# Minibinder design against a ParE-like toxin

This site on a bacterial ParE-like toxin, from a type II toxin-antitoxin system, mixes nonpolar and charged chemistry. Aliphatic side chains on strands lie beside acidic and basic loop residues and a C-terminal tail with aromatic rings. A binder has to cover the greasy surface without leaving buried polar groups unpaired.

Target sequence: MKAPENPVQVVQERQFRVAYKKLHPHQKSAVNQAIRDLVENPLAGKEKAGDLRGIFVHKFSCAGTEYLLAYLWDPQTRVLLALGVHENFYRDLKR

Starting 79-residue minibinder: MTLREKIELLYELFKKGKTKEFMQEIFAEYSVETVKDGLVKFVEENFDENPTETEGDFVLFAMIQLFRQEAADEYAANQ

Modelled complex:
Amino acid sequence: MKAPENPVQVVQERQFRVAYKKLHPHQKSAVNQAIRDLVENPLAGKEKAGDLRGIFVHKFSCAGTEYLLAYLWDPQTRVLLALGVHENFYRDLKR
Amino acid sequence: MTLREKIELLYELFKKGKTKEFMQEIFAEYSVETVKDGLVKFVEENFDENPTETEGDFVLFAMIQLFRQEAADEYAANQ
Repeated sequence: MKAPENPVQVVQERQFRVAYKKLHPHQKSAVNQAIRDLVENPLAGKEKAGDLRGIFVHKFSCAGTEYLLAYLWDPQTRVLLALGVHENFYRDLKR
Repeated sequence: MTLREKIELLYELFKKGKTKEFMQEIFAEYSVETVKDGLVKFVEENFDENPTETEGDFVLFAMIQLFRQEAADEYAANQ
């Protein structure tokens, strides 16, 4: 069985980086596992519809709170777009 | 149309999956900061603390559009 020629590249957009930086260590650990899951399987999240077509959202839990990780992907790349809590990306919309 | 009326229409178009050209028209007329302020007010006034999936999707959409336009503006300013 042939190993992958190149590892999947993870790219973090600014909005994701800002949200990630503010997390406590145990929350970062949960997000890191969610990232590994979607690296291994890009269909771990569900594709959104309409004007969000092509954008996937992966739901995961940390300490009883549901998180949403929005991403794009192709076979070689995962682009981390945003991180939210309970369908609420509103906190990141605020200036 | 006021910006608020355009944002209300944008949300209706978003629910139908037909926003691309209209969003570009809004950014052609208003600064990113002005659009962001209008969107924040619209969301605060119309969406609950626990939004529906559609409401959450609209906020995700809006955030992505604002972020991409901010990045484009920063790139242009640094040329």

All structures here, and every verdict on whether a change helps binding, are computed rather than measured. Each trial alters the baseline, the best binder so far, and its changes carry forward only where stated.

1. L60M replaces a helix 4 leucine that rests against target A70 and F89. The change presumably makes the binder inferior to the baseline. Methionine keeps target F89 and reaches K48, L52 and V57, but leaves A70. The branched, less flexible leucine may simply fit this nonpolar patch better.

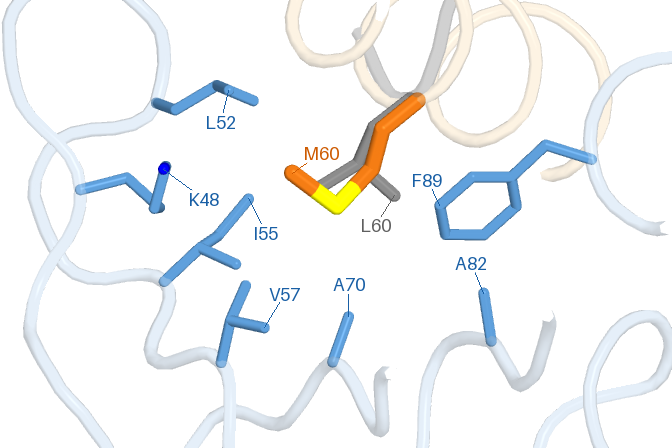
L60M near target L52, A70 and F89, with the old side chain gray, the new one orange and target residues blue. Only one of the repeated predictions is pictured each time, with dashes for its possible hydrogen bonds; some don't hold up in repeat predictions, and the text doesn't count them.

2. T19Y and P51N replace a helix 2 threonine hydrogen-bonded to target D51 and a loop proline lying against target N88. The variant's predicted affinity falls sharply. No reliable pose emerges. Tyrosine may be too bulky, or the loop may need proline's rigidity, but the effects cannot be separated.

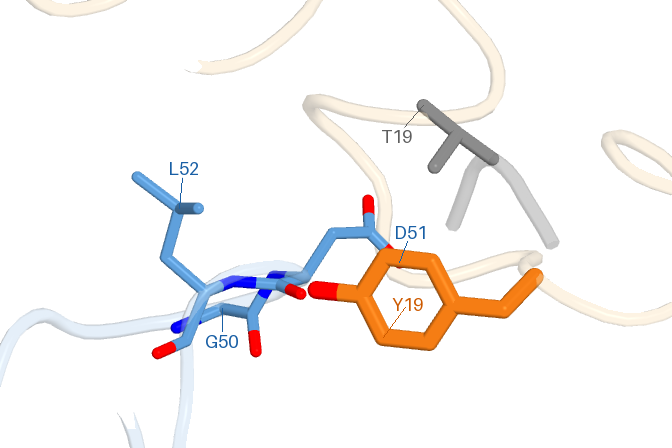
T19Y, overlaid on the baseline pose, beside target G50, D51 and L52.

3. F14A removes a helix 1 ring that touches target D51 and L52, while E49D shortens a loop residue with a backbone hydrogen bond to target N88. Modelled affinity is greatly diminished. Alanine makes no lasting contact, and aspartate only grazes target N88 and Y90. Either the lost packing or the lost bond could be responsible.

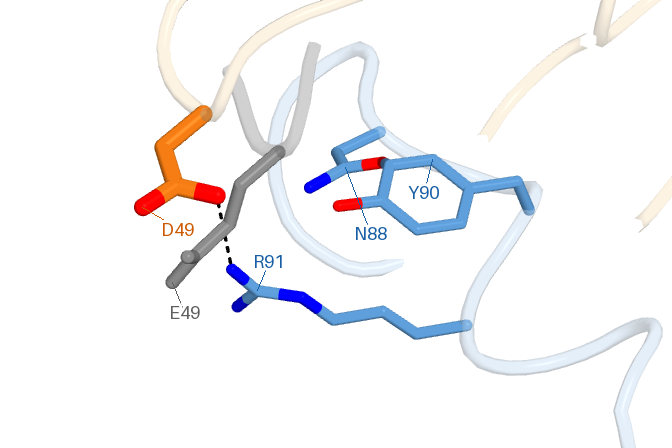
E49D with target N88, Y90 and R91.

4. G56E and D57N alter neighbors in helix 4. The glycine skims target F89, and the aspartate forms a salt bridge with target K48 while touching L52. The binder is expected to attach much less firmly. Glutamate gains a hydrogen bond to target H86, but asparagine reduces the salt bridge to a hydrogen bond. The missing charge pair may outweigh the gain, or glutamate may itself fit poorly.

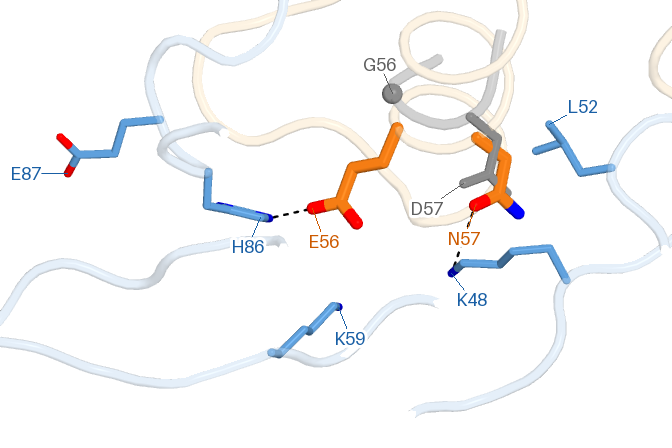
G56E and D57N with target K48, L52 and H86.

5. D57P changes only the aspartate paired with target K48. As a binder, this variant is presumably far inferior to the baseline. Its placement on the target is uncertain. Proline both removes the charge and tends to disrupt a helix, and either could be costly.

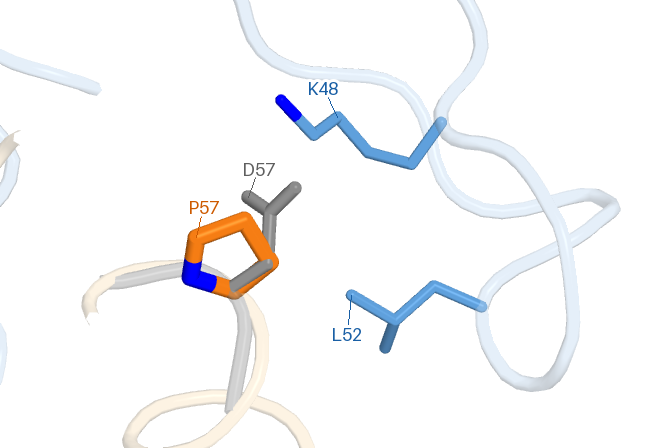
D57P, overlaid on the baseline pose, with target K48 and L52.

6. G56Y puts a large ring where glycine lightly brushes target F89. Predicted affinity decreases. Tyrosine lies against target V57, L68 and F89, so the contacts alone do not explain the decline. Together with trial 4, this suggests that a small residue suits the position.

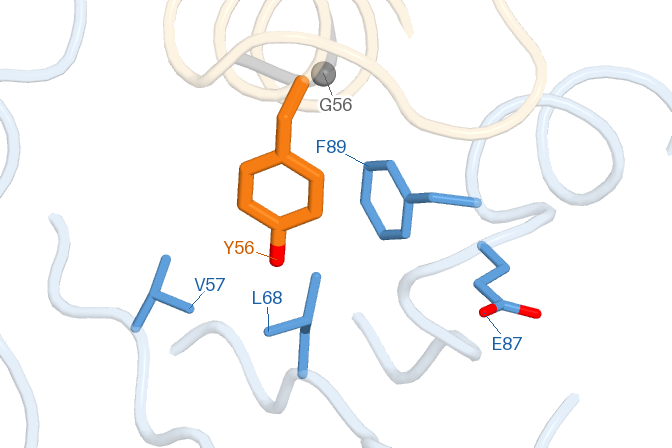
G56Y among target V57, L68 and F89.

7. G17R and L66M replace a loop glycine at the fringe of target G50 and D51 and a helix 4 leucine just reaching target L93. Computed affinity is diminished. Arginine settles against target G50 and methionine stays peripheral. Despite gains elsewhere, binder F14, K18 and T19 each lose a contact with target D51 or L52, suggesting that the binder loop is disturbed.

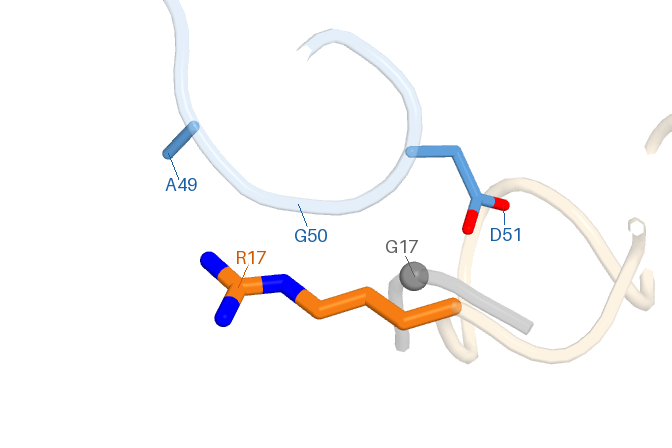
G17R beside target A49, G50 and D51.

8. G17R now comes with R68T, which shortens a helix 4 arginine in marginal contact with target L72 and L81. The binder is expected to hold on far less firmly. There is no dependable pose to interpret. G17R is common to this trial and the previous one, which makes it suspect, but it is not tested alone.

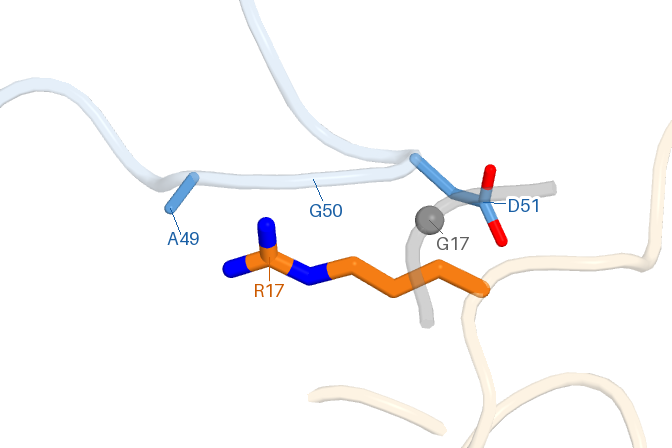
G17R with target A49, G50 and D51.

9. L13Y alters a helix 1 leucine that grazes target D51, and L60I alters the leucine against target A70 and F89. The pair presumably leaves the binder much inferior to the baseline. The complex cannot be placed with confidence. Isoleucine's branching near the backbone may suit the helix poorly, though the added ring could also be responsible.

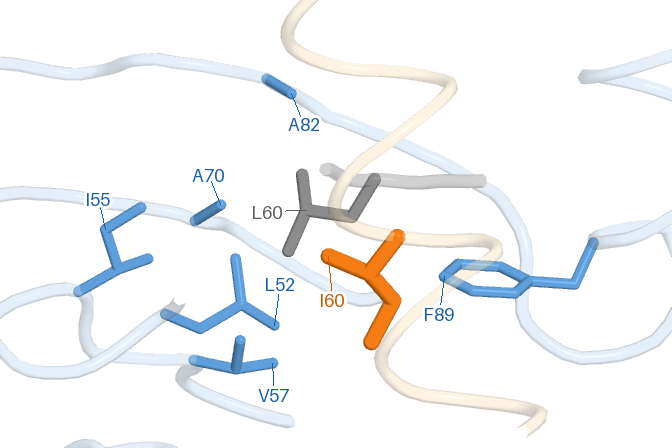
L60I among target L52, V57, A70 and F89.

10. K18F replaces a loop lysine with a backbone hydrogen bond to target D51, and D37A replaces a helix 3 aspartate with no persistent target contact. Predicted affinity drops steeply. No convincing bound arrangement appears. Phenylalanine may suit the acidic neighborhood less well than lysine, but an effect of D37A cannot be excluded.

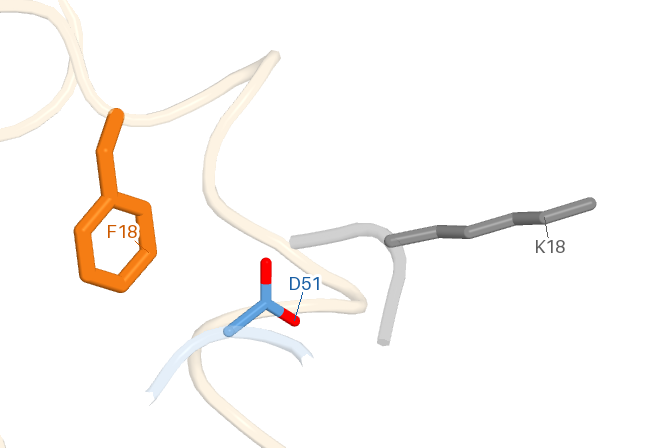
K18F, overlaid on the baseline pose, near target D51.

11. K36R exchanges the helix 3 lysine lying along target R95 for another basic residue. Modelled affinity is improved, and K36R joins the baseline. Arginine keeps that contact and hydrogen-bonds to the backbone of target L93. Its longer reach and extra donors probably secure the tail well enough to offset the nearby positive charge of target R95.

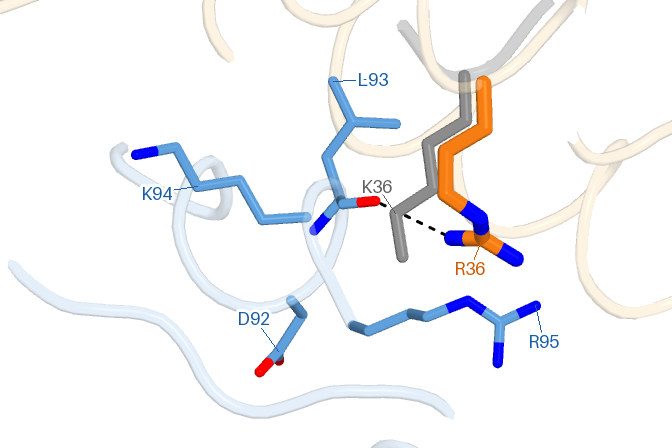
K36R beside target L93, K94 and R95.

12. M63K introduces a charge in helix 4, where methionine touches target Q15, A82 and D92. The binder is expected to attach more firmly, and M63K is kept alongside K36R. Lysine still touches target Q15 and donates hydrogen bonds to the backbone of target F89 and D92. Its amine likely satisfies carbonyls that methionine cannot.

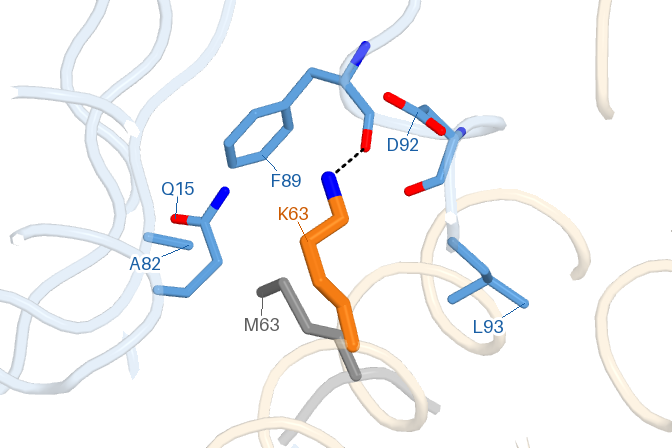
M63K with target Q15, F89 and D92.

13. E33D shortens a helix 3 glutamate salt-bridged to target R95, and P51L replaces the loop proline, now against target Y90. The result is presumably a far poorer binder than the baseline. The salt bridge survives, while leucine meets target F89 and binder V43 and D48 lose hold of target R91. A reshaped loop would fit both this and trial 2, though neither isolates the proline.

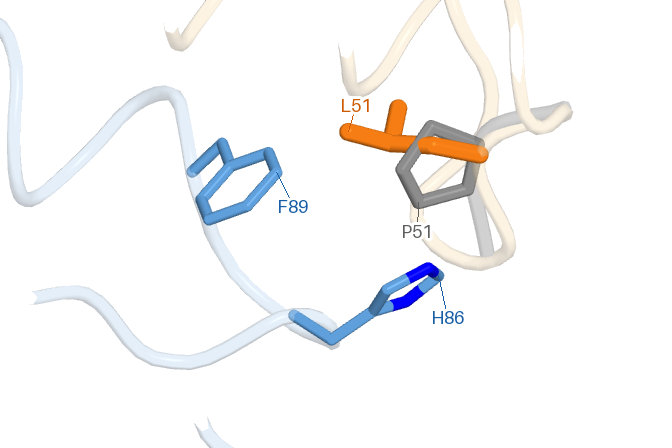
P51L near target H86 and F89, with the earlier binder overlaid on the new pose.

14. T19N changes the threonine that hydrogen-bonds to target D51 through both backbone and side chain. Predicted affinity is about maintained, and the baseline keeps threonine. Asparagine hardly reaches target D51, and binder K18 also loses its bond there. These bonds appear dispensable, so their loss alone is unlikely to explain trial 2.

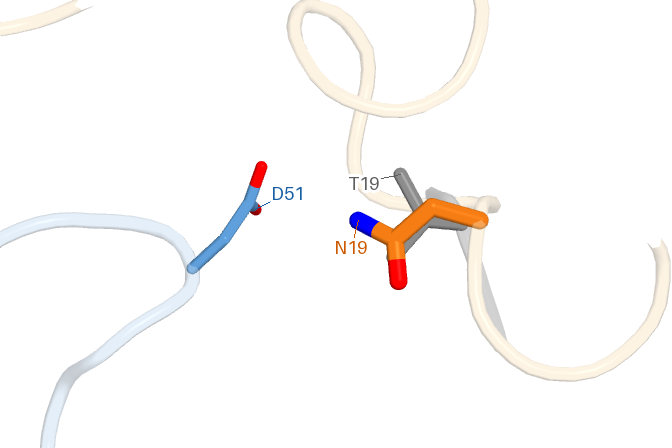
T19N beside target D51.

15. E49W places a bulky aromatic at a loop glutamate that now only skims target R91. Computed affinity is much diminished. Tryptophan makes equally little contact, while binder V43, I64 and F67 lose packing against target R91, L81 and R95, respectively, with I64 moving to target I55. The ring may shift the interface without burying itself usefully.

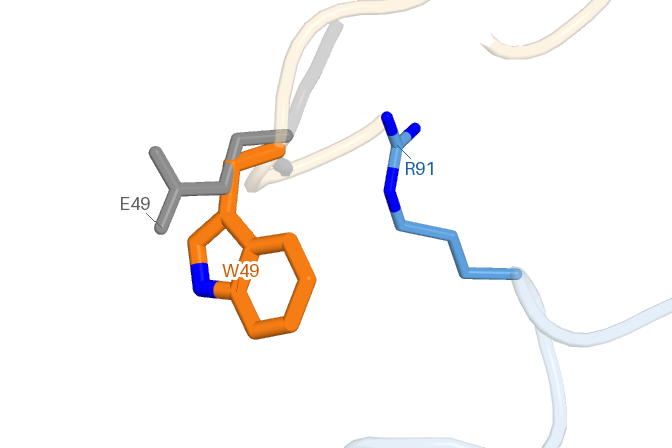
E49W near target R91.

16. K18H replaces the lysine joined to target D51 by a backbone hydrogen bond. The binder is expected to attach less firmly. The bond persists, so the contacts offer no explanation. A positive charge near the target aspartate may help, which would also fit K18F.

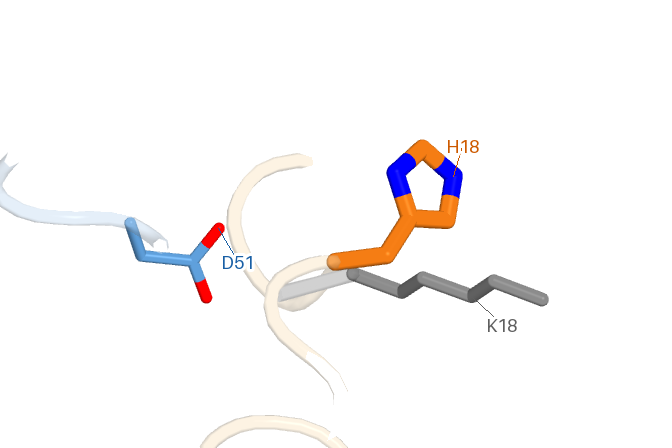
K18H beside target D51.

17. D48S replaces a loop aspartate with a backbone hydrogen bond to target R91, and F67S removes a helix 4 ring lying against target R14, Q15 and R95. Modelled affinity is improved, and both changes are kept. Binder S48 retains the bond, while S67 hydrogen-bonds to the backbone of target Q15. Binder E44 gains a salt bridge to target K94 as binder E33 loses its bridge to target R95. Serine may suit this polar edge better than phenylalanine, but neither change can be credited alone.

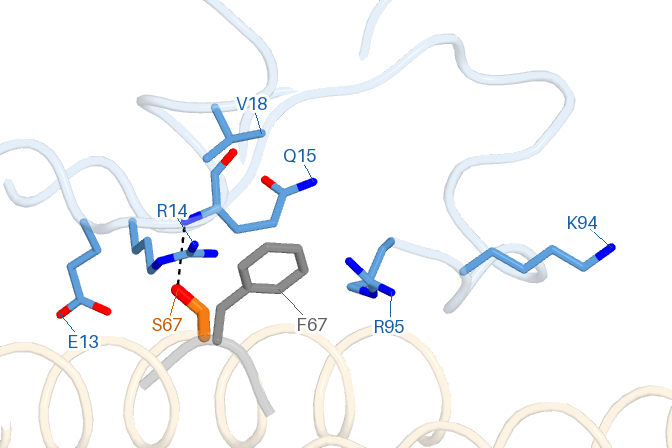
F67S with target R14, Q15 and R95.

The best design overall carries K36R, D48S, M63K and F67S. It is predicted to bind far better than the start, with a confidently modelled interface.

Final sequence: MTLREKIELLYELFKKGKTKEFMQEIFAEYSVETVRDGLVKFVEENFSENPTETEGDFVLFAKIQLSRQEAADEYAANQ

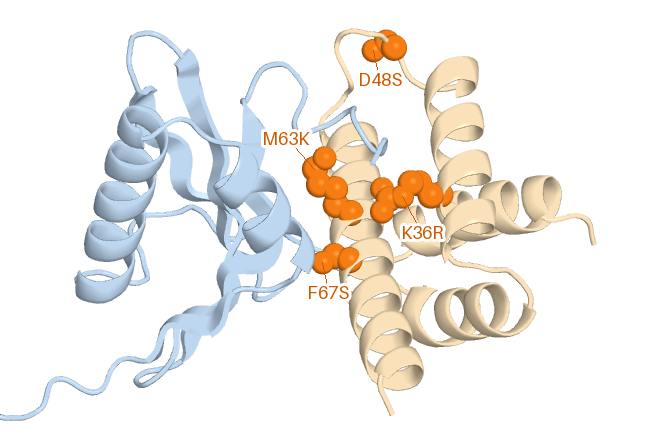
The final complex, with the target pale blue, the binder pale orange and side chains that differ from the start as orange spheres.

The predictions favor a nonpolar center on binder helix 4, with leucine at position 60 against target L52, A70, F89 and Y90, supported by binder V59, F61, A62 and I64. Around it, they favor side chains that donate hydrogen bonds to the target backbone: arginine at 36 and lysine at 63 for the tail, and possibly serine at 67, tested only with serine at 48. Complementary charges line the rim, where binder D57 pairs with target K48, E44 with target K94, R68 with target E13, and E70 and E74 with target R14.

On the binder, the predictions also favor keeping K18 and G56 and, less certainly because they change only in pairs, F14, G17 and P51. Position 19 accepts threonine or asparagine. The changes to avoid are large aromatics at 49 or 56, proline at 57 and methionine at 60, even where a new side chain touches more of the target.